Nanobody Design Against the ThiS Surface

The surface covered by this nanobody lies on the thiamine biosynthesis protein ThiS of Desulfosarcina alkanivorans and spans strand residues, neighbouring loops and the glycine-rich C-terminal tail. All structures and binding outcomes here were computed, and none came from an assay.

Target sequence: MPGGVRGGGREAPLYSIGQLPLGAKIQGNGSVEETMDIQLNGRRTSVATGTTIGDLIRAKDLDPTTVVVERNLAIVASADWDRITLQGNDTLEILRFVGGG

Starting nanobody: QVQLQESGGGLVAAGGSLRLSCAASGNIYRILLMGWYRQAPGKERELVASILVDGSANYADSVKGRFTISRDNAKNTVYLAMASLKPEDTAVYYCAAIVRDRPPGGGYGLNAKQYWGQGTQVTVSS

Computed backbone of the complex, before any changes:
């Protein structure tokens, strides 16, 4: 049974997958490694200045063929991820299927 | 509200082919991701194939080379072409989609949700 819902979609909180564990936000010398805050899947997240979308996807070990990325509510194709540097106060959503084994 | 309706399941002999369809309807602004899961008796539901809005596809290892996922954006429909079917492909197949049901607004991305179809039975006889 697919989550016990029938006749329509069953919504699952997409943010359960979007609350991926965050590693240390600042490693070592903070004065060398400037950071900024973004909103990632509904949570304020510190990332190093200069981080691209591609860097973030790789850091979370996500398969590019399985995720949709929205930056500031616009879809960003995987071919563009390495060309887009995150900016402070960006809203980033990483969406993928949840449920199943 | 979004509804997903599967069709195309049935009984087929081993080595045969089936084509599943899943049409999405309701309040749809954009379908971000569509895919197929399956659940065999006594097993957990597993992702079989998925396809992104840009057409990039991903497959479970057990079906690579035999199954092909595709989508028709004009019809809000996803297909699963299944070839060289084996008895172990016997399962209920479920359509899944991540859908944004309204245009993006000032809030943080809260209108995208994952929906499920009701399932269609595929039975592969030996």
């Amino acid at each position: 049974m697919p989550g016990g819902v029938r006749g329509g979609g069953r919504e699952a909180p997409l943010y359960s997958i979007g609350q991926l564990p965050l590693g240390a936000k600042i490693q070592g010398n903070g004065s060398v490694e400037e950071t900024m805050d973004i909103q990632l899947n509904g949570r304020r997240t510190s990332v190093a200045t200069g981080t691209t979308i591609g860097d973030l996807i790789r850091a979370k070990d996500l398969d590019p063929t399985t995720v949709v990325v929205e930056r500031n509510l616009a879809i960003v194709a995987s071919a563009d991820w390495d060309r887009i540097t995150l900016q402070g106060n960006d809203t980033l959503e990483i969406l993928r299927f949840v449920g199943g084994g | 509200q979004v509804q997903l309706q599967e069709s195309g399941g049935g009984l087929v002999a081993a080595g045969g082919s089936l084509r599943l369809s899943c049409a999405a309807s309701g309040n749809i602004y954009r379908i971000l991701l569509m895919g197929w899961y399956r659940q065999a008796p006594g097993k957990e539901r597993e992702l079989v194939a998925s396809i992104l809005v840009d057409g990039s596809a991903n497959y479970a290892d057990s079906v690579k080379g035999r199954f092909t996922i595709s989508r028709d954006n004009a019809k809000n429909t996803v297909y699963l072409a299944m070839a060289s079917l084996k008895p172990e492909d016997t399962a209920v197949y479920y359509c899944a989609a991540i859908v944004r049901d309204r245009p993006p607004g000032g809030g943080y991305g809260l209108n995208a949700k994952q929906y499920w179809g009701q399932g269609t039975q595929v039975t592969v006889s030996s």

Numbering is sequential along each chain, without an antibody scheme. Mutations always refer to the binder.

1. The first candidate combined L33->F in CDR1 with G107->W in CDR3. L33 had packed against target R96 and F97, while G107 had no steady contact. The variant was predicted to engage the target far less strongly than the starting design. No reliable pose emerged, so neither aromatic ring could be singled out.

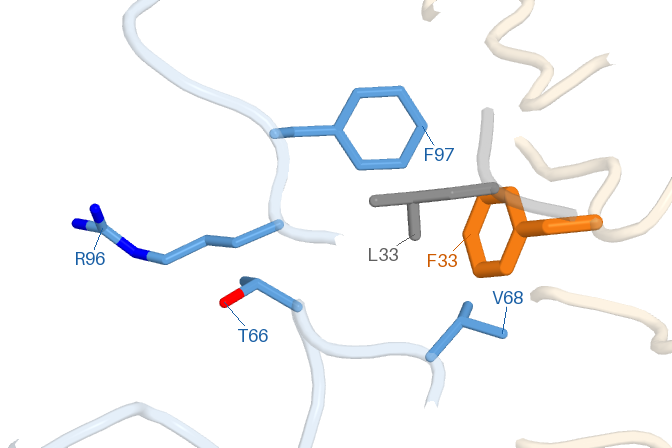
L33->F near target V68, R96 and F97, with the old side chain gray, the new one orange and target residues blue. Dashes in these pictures mark polar contacts in a single prediction; some don't hold up in repeat predictions, and the text doesn't count them.

2. R30->G removed a CDR1 side chain resting on target I75, and Y108->W enlarged a CDR3 residue grazing target E93. Against the starting design, predicted binding was inferior. W108 reached target G42, L73 and T91, but G30 lost contact, the pose shifted, and binder R100 lost its salt bridge to E93. The losses apparently outweighed the new packing.

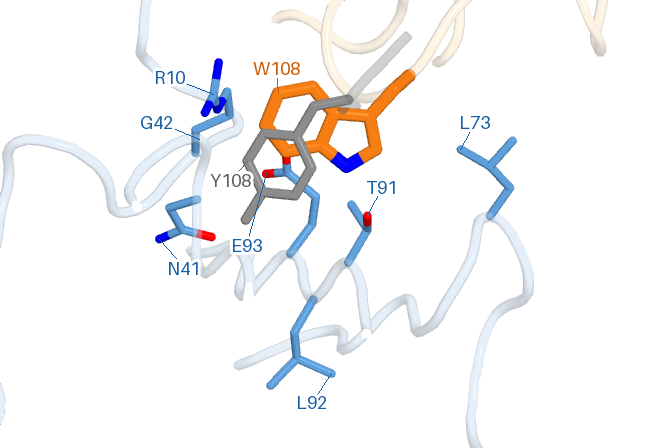
Y108->W near target G42, L73, T91 and E93.

3. L33->I, S50->I (CDR2) and I98->W (CDR3) altered three residues touching target F97, while Y115->F lay outside the interface. Predicted affinity fell sharply relative to the starting design. No dependable pose was found, but the added bulk may have crowded F97.

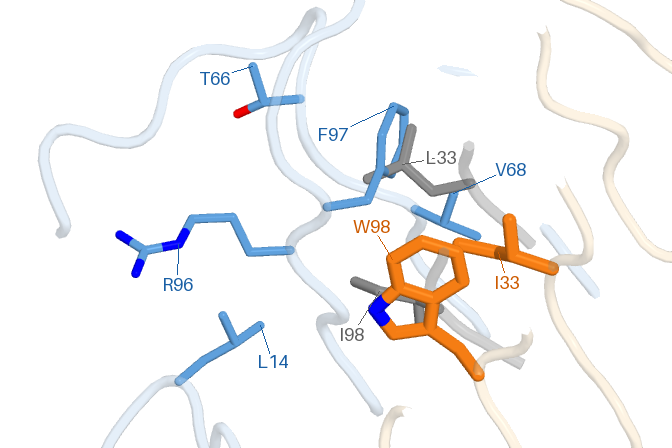
I98->W and L33->I near target R96 and F97.

4. This candidate carried L52->M and D54->E in CDR2, with R100->G and L110->Y in CDR3. L52 had touched target T65 and V67, D54 grazed S78, R100 formed salt bridges with E70 and E93, and L110 met Y15. Modelled engagement was much weaker than in the starting design. The pose was unresolved, though removing the positive charge facing two glutamates was a plausible cause.

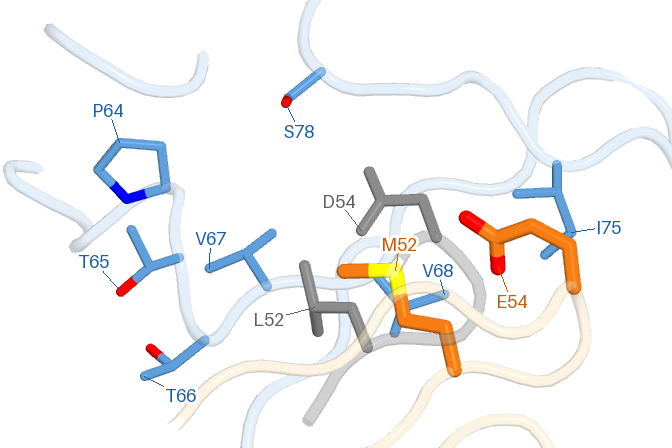
L52->M and D54->E near target T65, V67 and S78.

5. A57->T, I98->Y, G107->Y and A112->T came together. I98 had packed against target L14, R96 and F97, whereas the others made marginal contact at most. Compared with the starting design, computed binding was greatly inferior. With no credible pose, crowding by another aromatic residue at 98 remained only a suspicion.

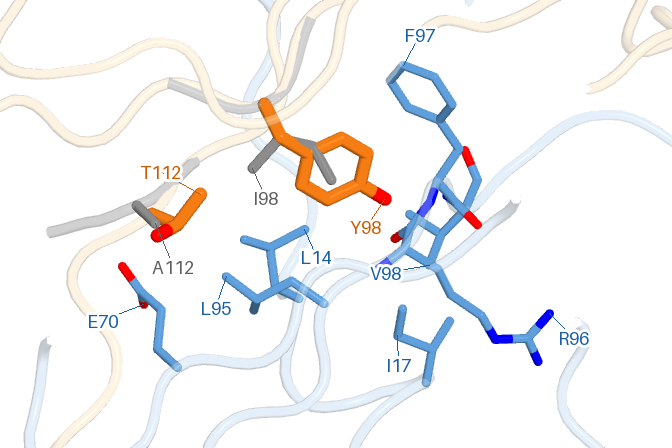
I98->Y and A112->T on the earlier pose, near target L14, L95 and F97.

6. A96->R and G105->A changed CDR3 residues that touched target F97 and grazed L73, respectively. Expected affinity dropped steeply from that of the starting design. No pose could be trusted, but a long, charged arginine seemed ill suited to an alanine's space beside a phenyl ring.

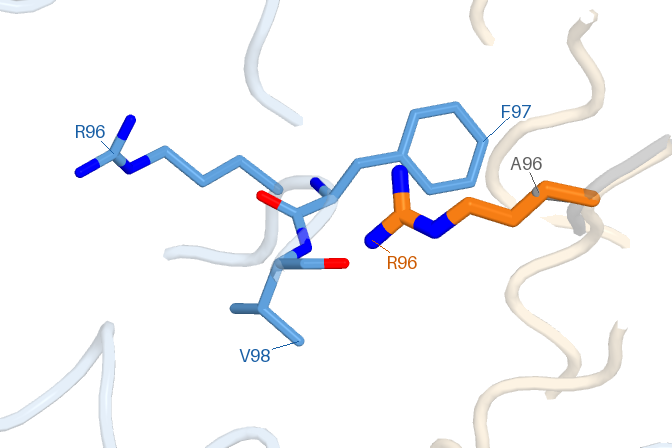
Binder A96->R on the earlier pose, near target R96, F97 and V98.

7. L32->A shortened a CDR1 residue touching target V68, E70 and I75, and V99->I changed a noncontacting CDR3 residue. The variant was predicted to bind more strongly than the starting design, and both mutations were kept. A32 touched only V68 and I99 made no steady contact, but binder L33 gained target V68 and L95, and binder L52 gained T66. The smaller residue may have let its neighbours settle closer.

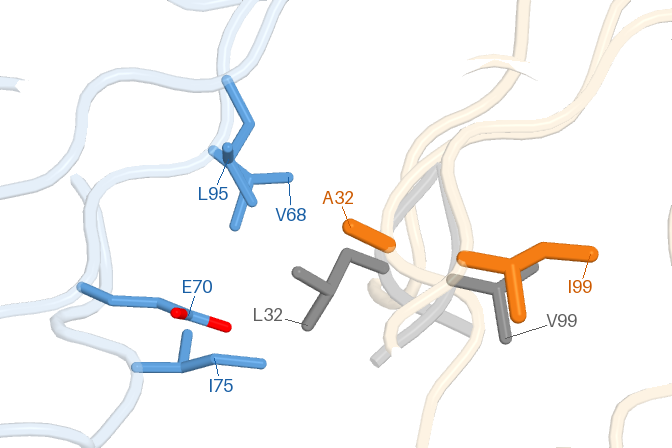
L32->A and V99->I near target V68, E70 and I75.

8. R30->Y replaced an arginine that now formed a salt bridge with target E70 and touched I75, while A32->L restored leucine against V68. Predicted binding was inferior to the best design so far. Y30 merely brushed I75. L32 touched more of the target, but binder L33 and I98 lost target L95. Either the missing charge or the restored bulk could have been responsible.

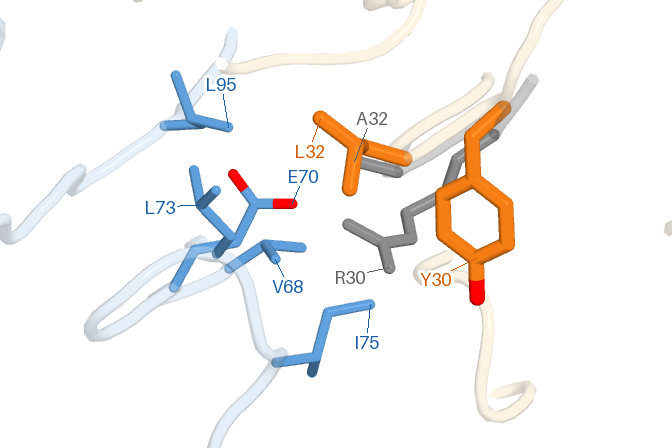
A32->L and R30->Y near target V68, E70, I75 and L95.

9. In CDR2, V53->A shortened a residue grazing target I75, and N58->S one hydrogen-bonded to D63 and T65. Computed affinity stayed about level with the best design so far, and neither mutation was kept. Those hydrogen bonds disappeared, as did one from binder Y37 to target G99, while binder N111 gained one to E93. The lost bonds were apparently dispensable or compensated.

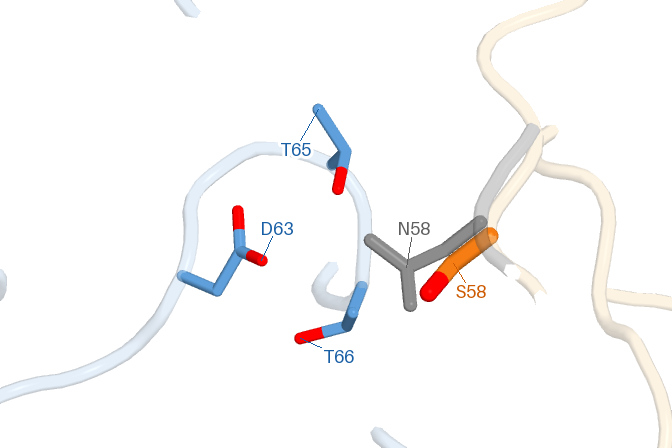
N58->S near target D63, T65 and T66.

10. S56->K, A96->L and P104->L enlarged residues that grazed target T65, touched F97 and rested on L73, respectively. The variant was expected to engage far more weakly than the best design so far. It had no convincing pose. As with arginine, leucine at 96 may have been too large.

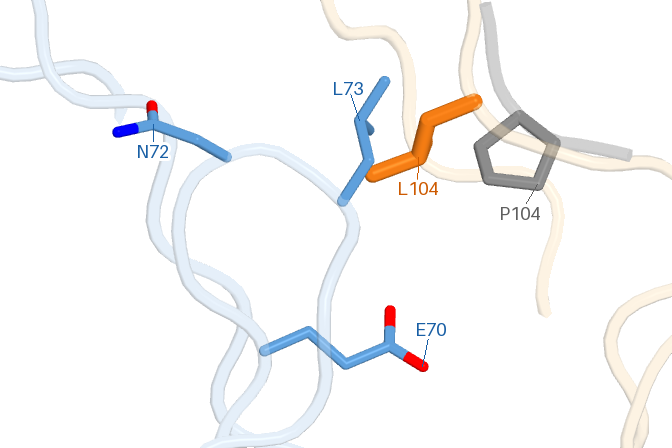
P104->L on the earlier pose, near target E70, N72 and L73.

11. A57->T and N58->K altered the CDR2 stretch facing target D63, T65 and T66. Alongside came P104->G, at a contact with target L73, and Y108->P, at a noncontacting position. Modelled binding was superior to the best design so far, and all four were carried forward. K58 formed a salt bridge with D63 and still packed on T66, while the other three made only glancing contacts. The charge pair was a likely contributor, although CDR3 may also have changed shape.

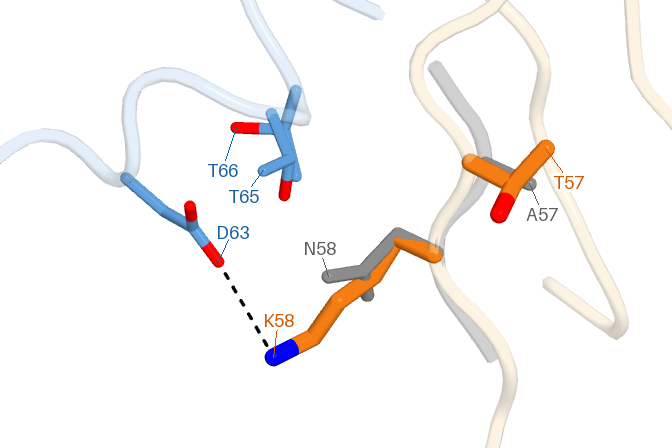
N58->K and A57->T near target D63, T65 and T66.

12. L33->V shortened a residue touching target V68, L95, R96 and F97. It came with D54->S, G104->I and G109->N, at positions with little or no contact. Predicted affinity decreased greatly from the best design so far. V33 retained only F97 and the others added little, suggesting that valine was too short to span this patch.

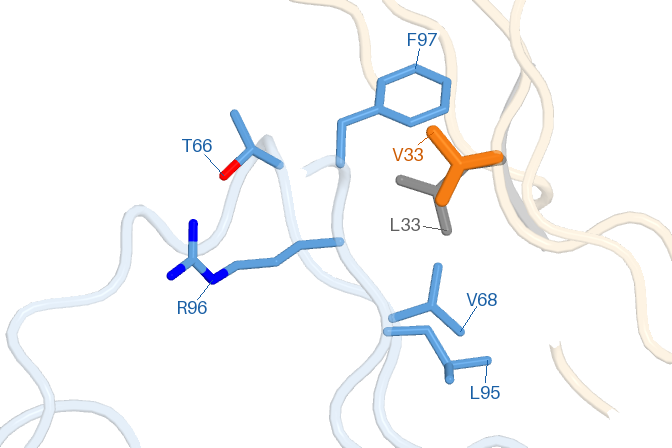
L33->V near target V68, L95, R96 and F97.

13. L33->F returned with L52->R and D54->G. L33 had packed around target V68 and F97, L52 lay along target T65 to V68, and D54 made no steady contact. Computed engagement was far weaker than in the best design so far. No reliable pose emerged, but bulk at 33 or charge at 52 could have disrupted close packing.

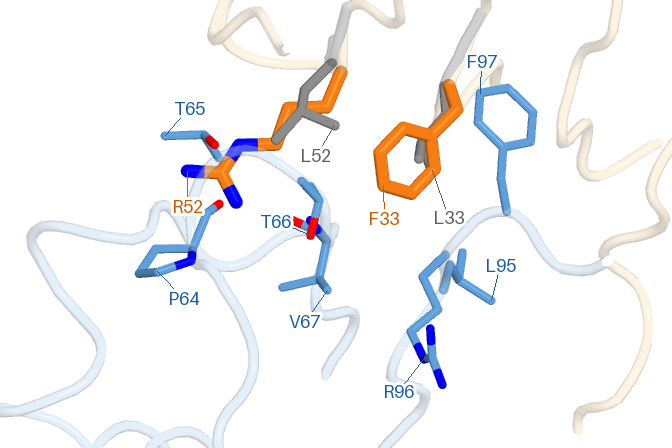
L52->R and L33->F on the earlier pose, near target T65, V67 and F97.

14. L33->I reshaped the side chain facing target V68, L95, R96 and F97, while D54->G and D101->L removed noncontacting acidic groups. Predicted binding surpassed the best design so far, and all three were retained. I33 kept its contacts except L95, and binder framework residue L47 now reached F97. Better fit or reduced negative charge might have helped, but the contacts did not settle which. Isoleucine at 33 was therefore unlikely to explain candidate 3 alone.

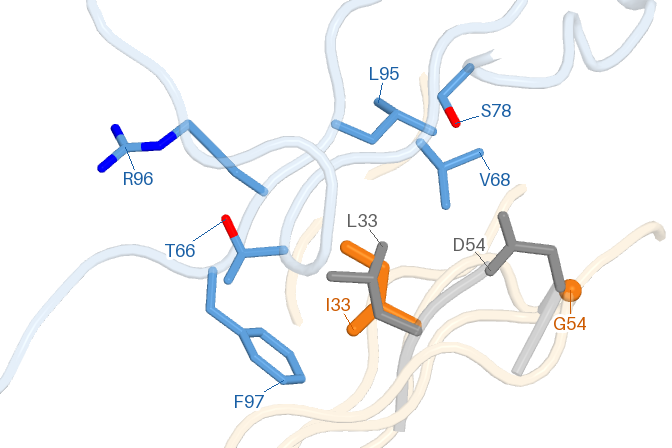
L33->I and D54->G near target V68, S78 and F97.

15. R30->N and R100->V removed both arginines paired with target E70. L52->N and I98->T made polar the residues packing on target T65 to V68 and L95 to F97. Expected affinity fell far below the best design so far. No trustworthy pose remained, probably because charge pairing and hydrophobic packing were stripped together.

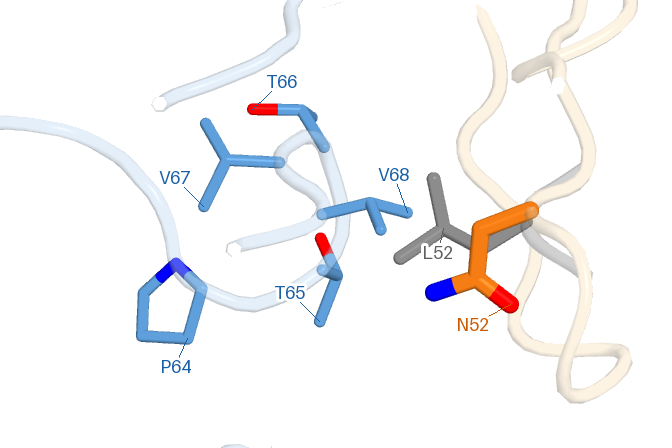
L52->N on the earlier pose, near target T65, T66, V67 and V68.

16. A32->L, K58->N and I98->G changed the contacts with target V68, D63 and L95 to F97, respectively. The variant was predicted to engage much less strongly than the best design so far. L32 added target I75 and L95, but N58 lacked the salt bridge and G98 scarcely reached F97. A gap beside F97 plausibly contributed.

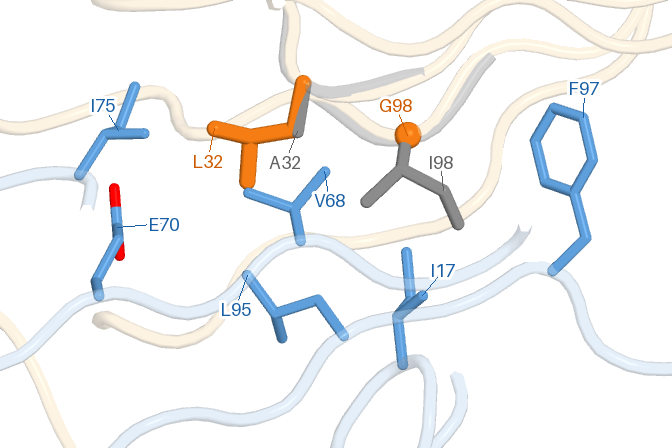
A32->L and I98->G near target V68, L95 and F97, with the old binder laid onto the new pose.

17. R30->S and K58->N removed salt bridges to target E70 and D63. I33->Q put an amide against V68 and F97, and A112->T enlarged a residue touching L95. Against the best design so far, modelled binding was far inferior. No dependable pose distinguished among these possible causes.

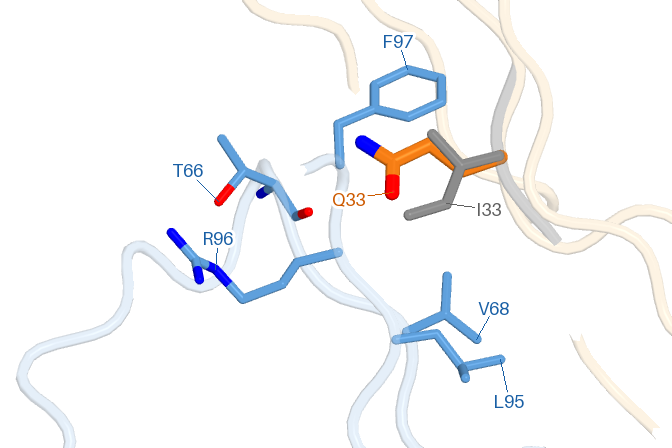
I33->Q on the earlier pose, near target V68, R96 and F97.

The best design overall was candidate 14, with a confidently modelled interface and far stronger predicted binding than the starting nanobody. It carried L32->A, L33->I, D54->G, A57->T, N58->K, V99->I, D101->L, P104->G and Y108->P.

Final nanobody: QVQLQESGGGLVAAGGSLRLSCAASGNIYRIAIMGWYRQAPGKERELVASILVGGSTKYADSVKGRFTISRDNAKNTVYLAMASLKPEDTAVYYCAAIIRLRPGGGGPGLNAKQYWGQGTQVTVSS

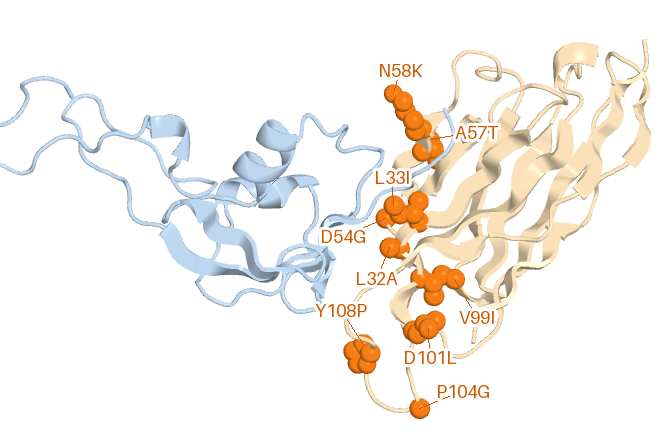
The final complex, with the target pale blue, the binder pale orange and mutated side chains as orange spheres.

The predictions favored a close fit around target F97, supplied by binder I33, Y37, L47, S50, A96, I98 and Q114, with hydrogen bonds from binder Y37, R45 and Q114 to the tail's backbone. They favored medium aliphatic side chains at binder positions 33, 52 and 98, small ones at 32 and 96, and positive charges facing the target's acids: R30 at E70, R100 at E70 and E93, and K58 at D63. Although no mutation was tested alone, the results argued against aromatic bulk at 33 or 98, enlarging 96, shortening or making polar the hydrophobic anchors, and removing either arginine facing E70.